The target is a SnoaL-like domain-containing protein from Sphingomonadaceae.

Target sequence: MSLEGNKKVALEFFDAVASGDTARMGALMTDDATWWVIPSTVFSGLHQKNDFLAIVPQLFAEADGPFTFRFDDITAENNRVAITAKGHILMKSGKAYSSDYHFLLFFRDGKISAGKEYMDSAHVGEVFGFPEATVAA

Starting nanobody, numbered sequentially along the chain: QVQLQESGGGLVQAGGSLRLSCAASGSTPNILNDGWYRQAPGKEREFVAAIFLDGRTKYADSVKGRFTISRDNAKNTVYLQMNSLKPEDTAVYYCAVLQKGGELKVYWGQGTQVTVSS

This is the structural model for those sequences.
């Protein structure tokens, strides 16, 4: 079924994320895919596919071990897959990053065409640093 | 604003070498890394190499031991030395800069073609 196929692609995608395999991530996304991250983090904003994929090497350069996901819930409807998950990574600084996630993924032709990423933005700030203030002139 | 200009691409026989350059101009505060990516026709743009602010480097497995990234901070220029080239290295090579401002921002060069003939 297309709903179960979309769930499978979503799980494969996060396996690729966890291993830092940007080529495999890209193969599971449409050419025009976007990735949105909830405000107030250094990662925040609406990213075009290649910009999103270019951030991954920075994340893994700071890691002192594997990035792991544990998926709690996965639900599919129409062209969307919703996932609750827990992510964990130990950083070279010695800090542990552990976050509860929600991902809403949109699909076109069996590939991810958009992602929305929600997580504990305060914890992201504690581990990866906070965005510098952007002051309007 | 960061502007990136690549050079050094071309046609080379398998087993040969090329050196790519990426000159950055404009104001470059808060750069987290400089990197090289490549994209062959009909394929995904893929990571090749990065050099971080502290000088550490990271390479894709497919290029480890053959490619070397380096940076000349005085010239604001990043290099990719490509040795032992293979036909599967044929691609457009893009340099990229990851800047931390309010949000992360990626700047891309225009790309330079590398063609490796067998």

Nothing here has been measured: all structures and effects on binding are computational predictions.

## Design 1: R56Y

Taken alone, R56Y is predicted to bind far less tightly than the starting nanobody, our first reference. In CDR2, R56 hydrogen-bonds to the backbone of target A61, though it also lies near the like charge of target K92. Tyrosine removes that charge, but the complex can no longer be placed reliably. A rigid ring may fit poorly where a flexible chain could adapt. We keep R56.

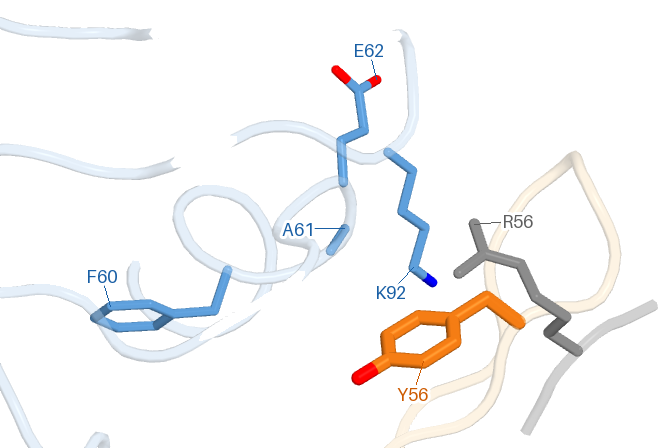
R56Y beside target F60, A61, E62 and K92, with the old side chain gray, the new one orange and target residues blue. Throughout, dashed lines are the polar contacts of just the one model drawn; only those that persist from model to model count as bonds in the text.

## Design 2: L98N

For the L98N variant, the computed affinity declines sharply. L98, in CDR3, rests against target Q58, and with asparagine no dependable binding mode emerges. A polar partner might seem apt for glutamine, but the result suggests that this site favors leucine's nonpolar surface. The leucine stays.

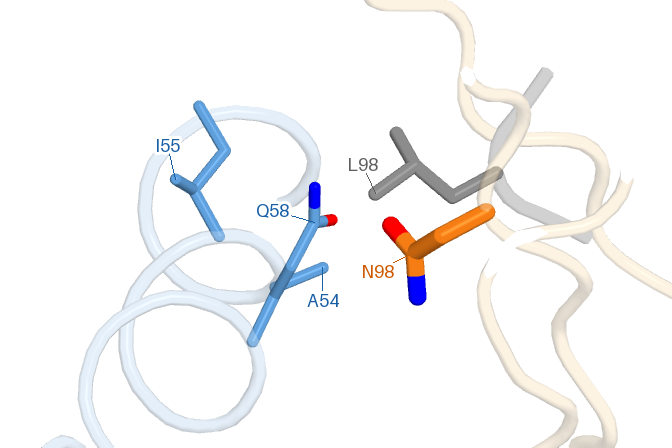
L98N with target A54, I55 and Q58.

## Design 3: N33F, F52S and K100F

Together, N33F, F52S and K100F make the nanobody a worse binder in the prediction. In CDR1, position 33 trades its hydrogen bond to target Q58 for packing against Q58, L59 and E62. In CDR2, S52 hydrogen-bonds to target E62 but gives up the ring that covered P57, Q58 and A61. In CDR3, F100 keeps the contact with target V42 and adds P131.

The nanobody also shifts on the target, losing among other contacts the hydrogen bond from its R56. We cannot divide the blame among the three substitutions, and none is kept.

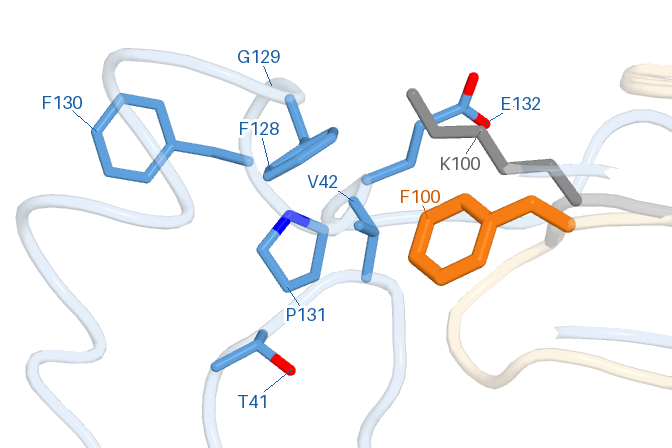
K100F with target V42 and the stretch from F128 to E132.

## Design 4: N30S, G102V and L104R

With N30S, G102V and L104R, the predicted hold on the target is far looser. N30 in CDR1 had hydrogen-bonded to target E132, while G102 in CDR3 only grazed T41, P131 and E132. L104 had lain against target V42, F43 and I55, with a backbone-to-backbone hydrogen bond to V42.

The variant has no convincing pose. Putting a charge on that hydrophobic patch is a plausible cause, although the other two substitutions could contribute. The reference is unchanged.

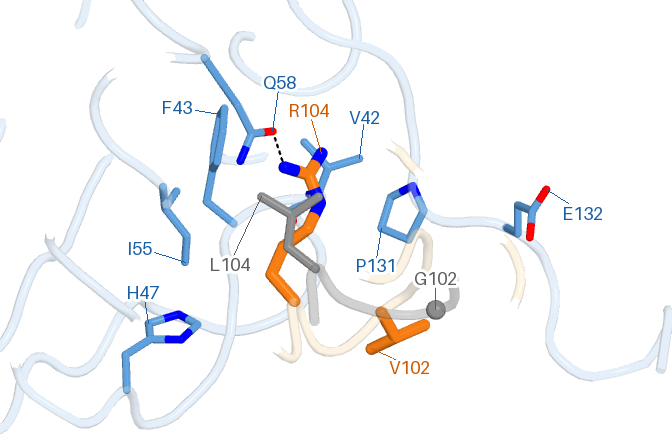
L104R and G102V near target V42, F43, I55, P131 and E132.

## Design 5: D54R

On its own, D54R may well bind more tightly than the reference, according to the prediction. Neither residue makes a steady target contact from this CDR2 position, so the differences lie elsewhere. The backbone of framework F47 gains a hydrogen bond to target T22, and binder R56 and K58 now lean on target K92 and F60, respectively. The hydrogen bonds from binder N30 and L104 are lost.

Reversing the charge may suit the acidic target E62 in this region, but the contacts offer no direct explanation. D54R becomes the reference.

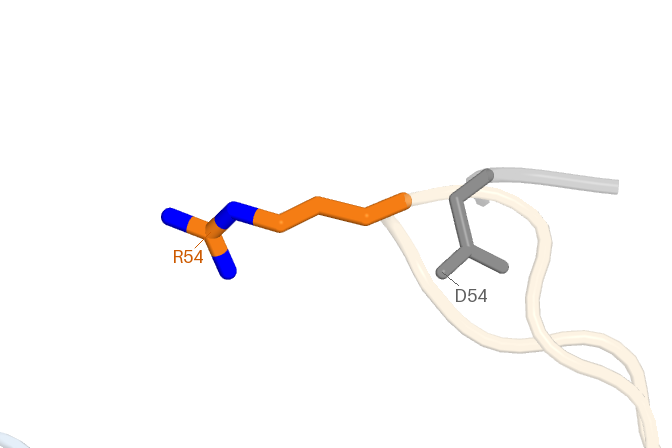
D54R, with no target residue close enough to be drawn.

## Design 6: L104D

The L104D variant shows a steep drop in modelled affinity. In the reference, L104 sits against target F43 and I55, whereas the aspartate variant finds no reliable position on the target. A carboxylate is costly to strip of water, and these two hydrophobic side chains would offer it nothing in return. L104 is retained.

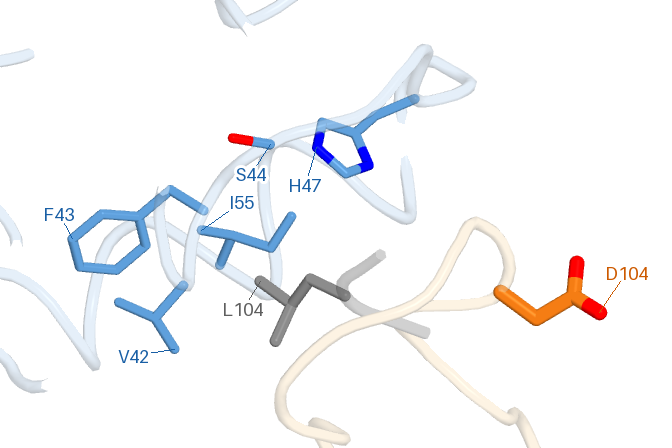
L104D laid onto the earlier design's pose, with target V42, F43, S44, H47 and I55.

## Design 7: L104F

L104F is expected to make the nanobody bind much worse. Phenylalanine preserves the nonpolar character that leucine presents to target F43 and I55, yet again the complex is poorly defined. Hydrophobicity alone therefore seems insufficient, and the ring is probably too large or the wrong shape for this spot. The reference stands.

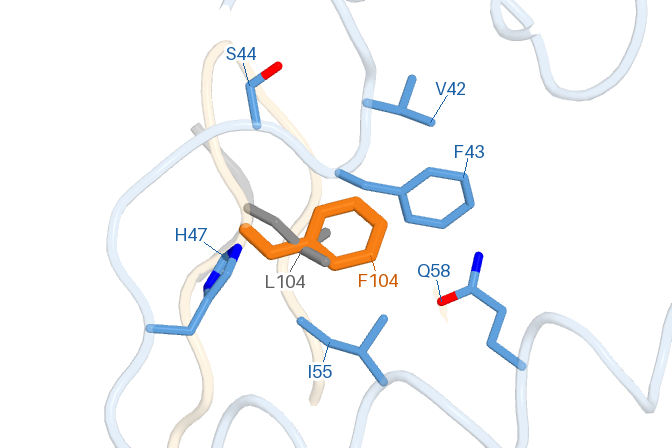
L104F with target V42, F43, I55 and Q58.

## Design 8: G101Y

After G101Y, the predicted grip is neither appreciably tighter nor looser. G101 in CDR3 only brushes target P131 and E132, and tyrosine does no more than brush T134. There seems to be room for a ring here, but little for it to engage.

Elsewhere, binder R54 forms a salt bridge with target E62, binder E103 meets target S44, and binder L104 recovers its backbone bond to V42. These extra contacts bring no clear gain, so we stay with glycine.

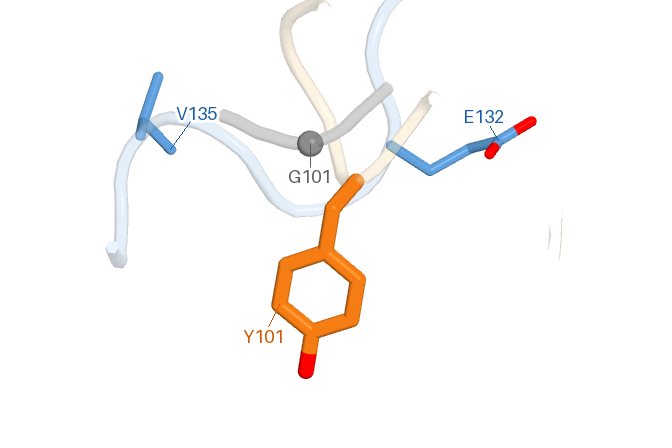
G101Y near target E132 and V135.

## Design 9: V106S

By itself, V106S is predicted to bind far less tightly than the reference. V106 in CDR3 fits against D51, A54 and I55 on a target helix, while serine reaches only D51. The smaller, polar side chain probably leaves the nonpolar A54 and I55 poorly covered, and a new contact between binder L104 and target V42 does not compensate. The valine stays.

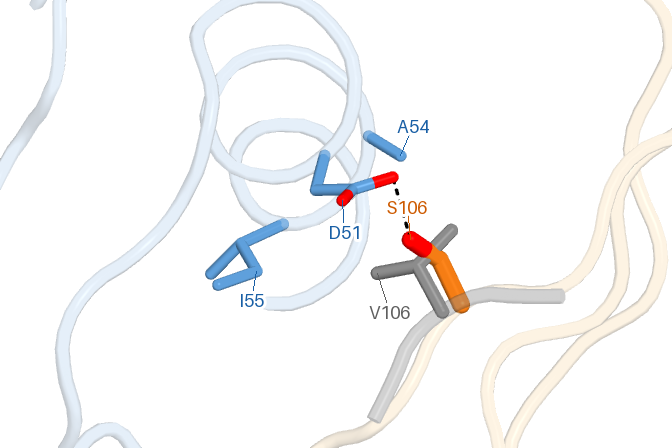
V106S against target D51, A54 and I55.

## Design 10: F52L

For F52L, the computed affinity falls markedly. The F52 ring spans target P57, Q58 and A61. Leucine keeps A61 and picks up E62 but loses the first two, and the return of binder N30's hydrogen bond to target E132 does not rescue it. Serine also lost P57 and Q58 in design 3, which suggests that covering this part of the helix takes a broad, flat side chain. We keep F52.

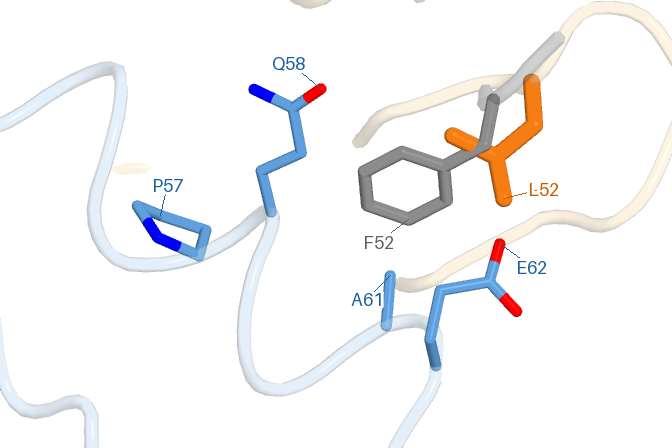
F52L with target P57, Q58, A61 and E62.

## Design 11: N33K

N33K makes the nanobody a weaker binder in the model. Asparagine hydrogen-bonds to target Q58, whereas the longer lysine bonds to the backbone of target A54. Framework Y37 loses its own bond to that backbone, so the lysine may simply be displacing an existing partner.

The framework also loses its contact from E44 to target A27 and its bond from F47 to target T22. CDR3 gains contacts with target V42 and S44, evidently too little to offset this, and N33 remains.

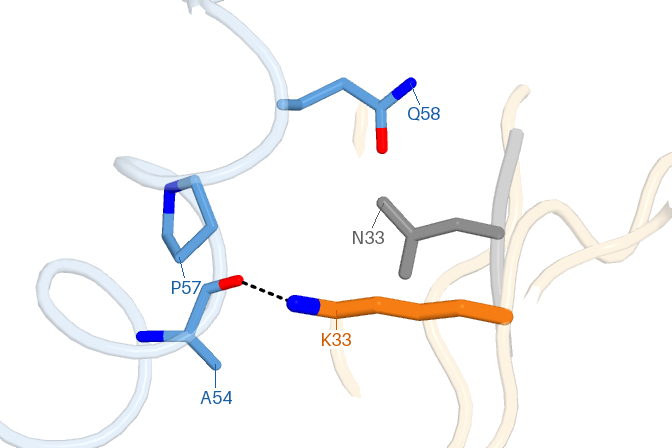
N33K with target A54, P57 and Q58.

## Design 12: L32R, L98E and G101N

Combining L32R, L98E and G101N loosens the predicted hold drastically. L32 in CDR1 and L98 in CDR3 both lay against target Q58, and G101 was only just within reach of P131 and E132. With both leucines replaced by charged residues, no trustworthy pose is found. This agrees with L98N in suggesting that position 98 should be nonpolar, but it does not isolate any substitution. All three are dropped.

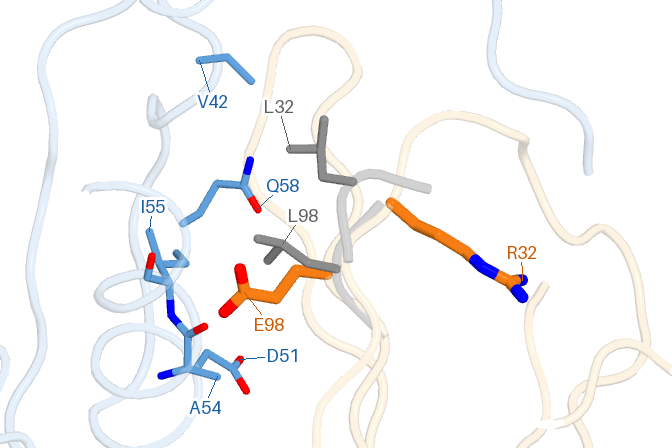
L98E and L32R laid onto the earlier design's pose, with target V42, D51, A54, I55 and Q58.

## Design 13: R56G, E103T and L104V

Taken together, R56G, E103T and L104V are predicted to bind more tightly than the reference. Glycine gives up R56's hydrogen bonds to the backbone of target A61 and A63, but also removes a positive charge beside target K92. Binder R54 now forms a salt bridge with target E62.

In CDR3, E103 had scarcely reached target S44 and G45, whereas threonine settles against V42 and S44. V104 keeps the contacts with target F43 and I55 and adds both packing and a backbone hydrogen bond with V42. Compact, beta-branched residues favor an extended backbone, which may help this pairing.

Binder L32 and R45 lose their contacts with target Q58 and N50, respectively. No single substitution can take the credit, but R56's bonds are evidently dispensable in this combination. All three enter the new reference.

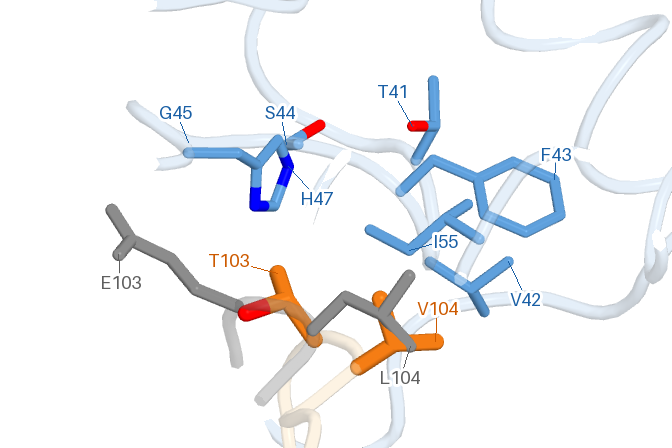
L104V and E103T with target T41 to G45, H47 and I55.

## Design 14: G101R

For the G101R variant, the predicted affinity improves. Glycine had only skimmed target E132, and arginine has no steady target contact at all. The one other difference is that binder V106 loses its contact with target A54, so the contacts do not explain the gain. Longer-range attraction to E132 or a less flexible CDR3 is conceivable, although tyrosine also replaced this glycine without benefit. G101R is carried forward.

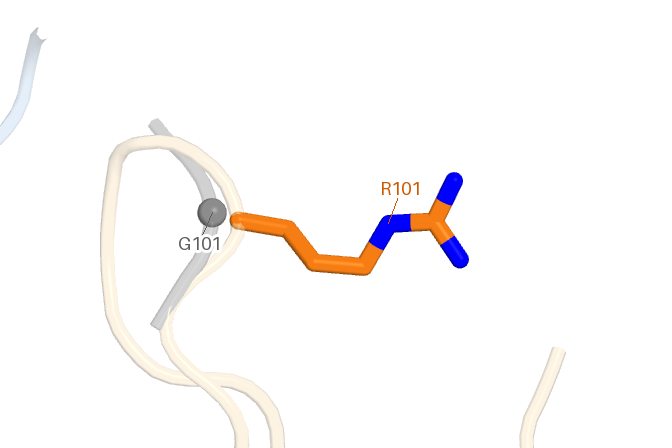
G101R, with no target residue near enough to be shown.

## Design 15: K100F

K100F, now on its own, is expected to make the nanobody bind worse. In this reference, K100 lays its chain against target V42 and P131 and hydrogen-bonds to the backbone of F130. Phenylalanine preserves the packing but cannot make that bond.

Nearby, binder L98 swaps target Q58 for A54, and binder T103 loses target V42. Lysine probably suits the site because it combines a nonpolar stem with a polar tip, and we keep it.

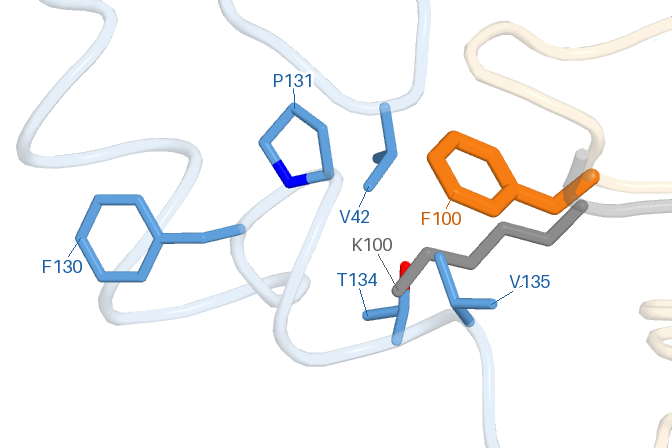
K100F with target V42, F130, P131, T134 and V135.

## Design 16: N33F

With N33F as the only substitution, the modelled hold is looser. The ring lies against target P57 and Q58, but the hydrogen bond to Q58 is gone. Lysine also lost that bond and fared worse, so a short amide matched to the glutamine appears more useful than added bulk. The reference keeps N33.

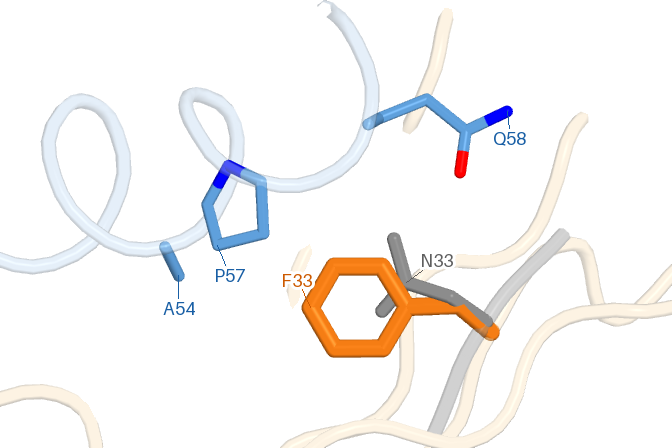
N33F beside target A54, P57 and Q58.

## Design 17: R54M

Taken alone, R54M is predicted to bind less tightly than the reference. R54 forms a salt bridge with target E62, which methionine hardly reaches. Since methionine is also long and flexible, the missing charge is the likely cause. That fits arginine's earlier advantage over aspartate, even though no salt bridge appeared in design 5. R54 stays.

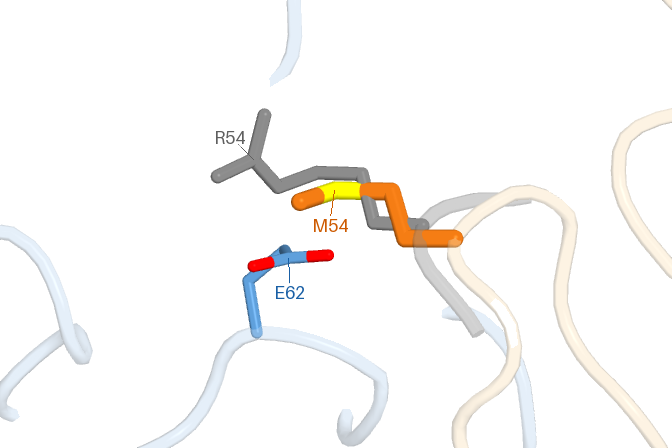
R54M near target E62.

## What this target asks of a binder

The best of the series is design 14, carrying D54R, R56G, G101R, E103T and L104V. Its interface is modelled with confidence, and it is predicted to bind far better than the starting nanobody.

Final sequence: QVQLQESGGGLVQAGGSLRLSCAASGSTPNILNDGWYRQAPGKEREFVAAIFLRGGTKYADSVKGRFTISRDNAKNTVYLQMNSLKPEDTAVYYCAVLQKRGTVKVYWGQGTQVTVSS

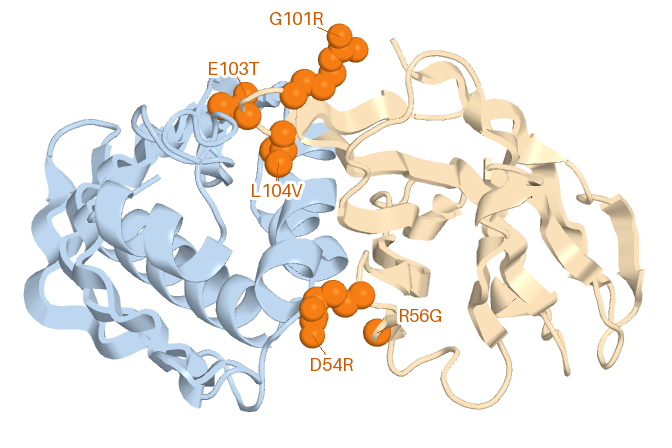
The final complex, with the target pale blue, the binder pale orange and side chains that differ from the start as orange spheres.

The predictions favor close coverage of the target helix from N50 to A61. On the binder, that means an aromatic ring at 52, a short amide at 33 to bond with target Q58, and aliphatic side chains at 98 and 106. Framework Y37, R45, F47 and W108 also lie on this helix, and framework E44 pairs with target K49, though none of these was varied.

At target V42, F43 and I55, the predictions favor a modest aliphatic residue at binder position 104, with lysine at 100 reaching the backbone of target F130. Arginine at 54 complements target E62, and arginine at 101 helps for reasons the contacts leave open. G56, T103 and V104 are supported only as a set.

The substitutions to avoid, on these predictions, are charge or an aromatic ring at 104, polar residues at 98 or 106, a smaller side chain at 52, and bulky replacements at 33. Tyrosine at 56 and phenylalanine at 100 are also disfavored.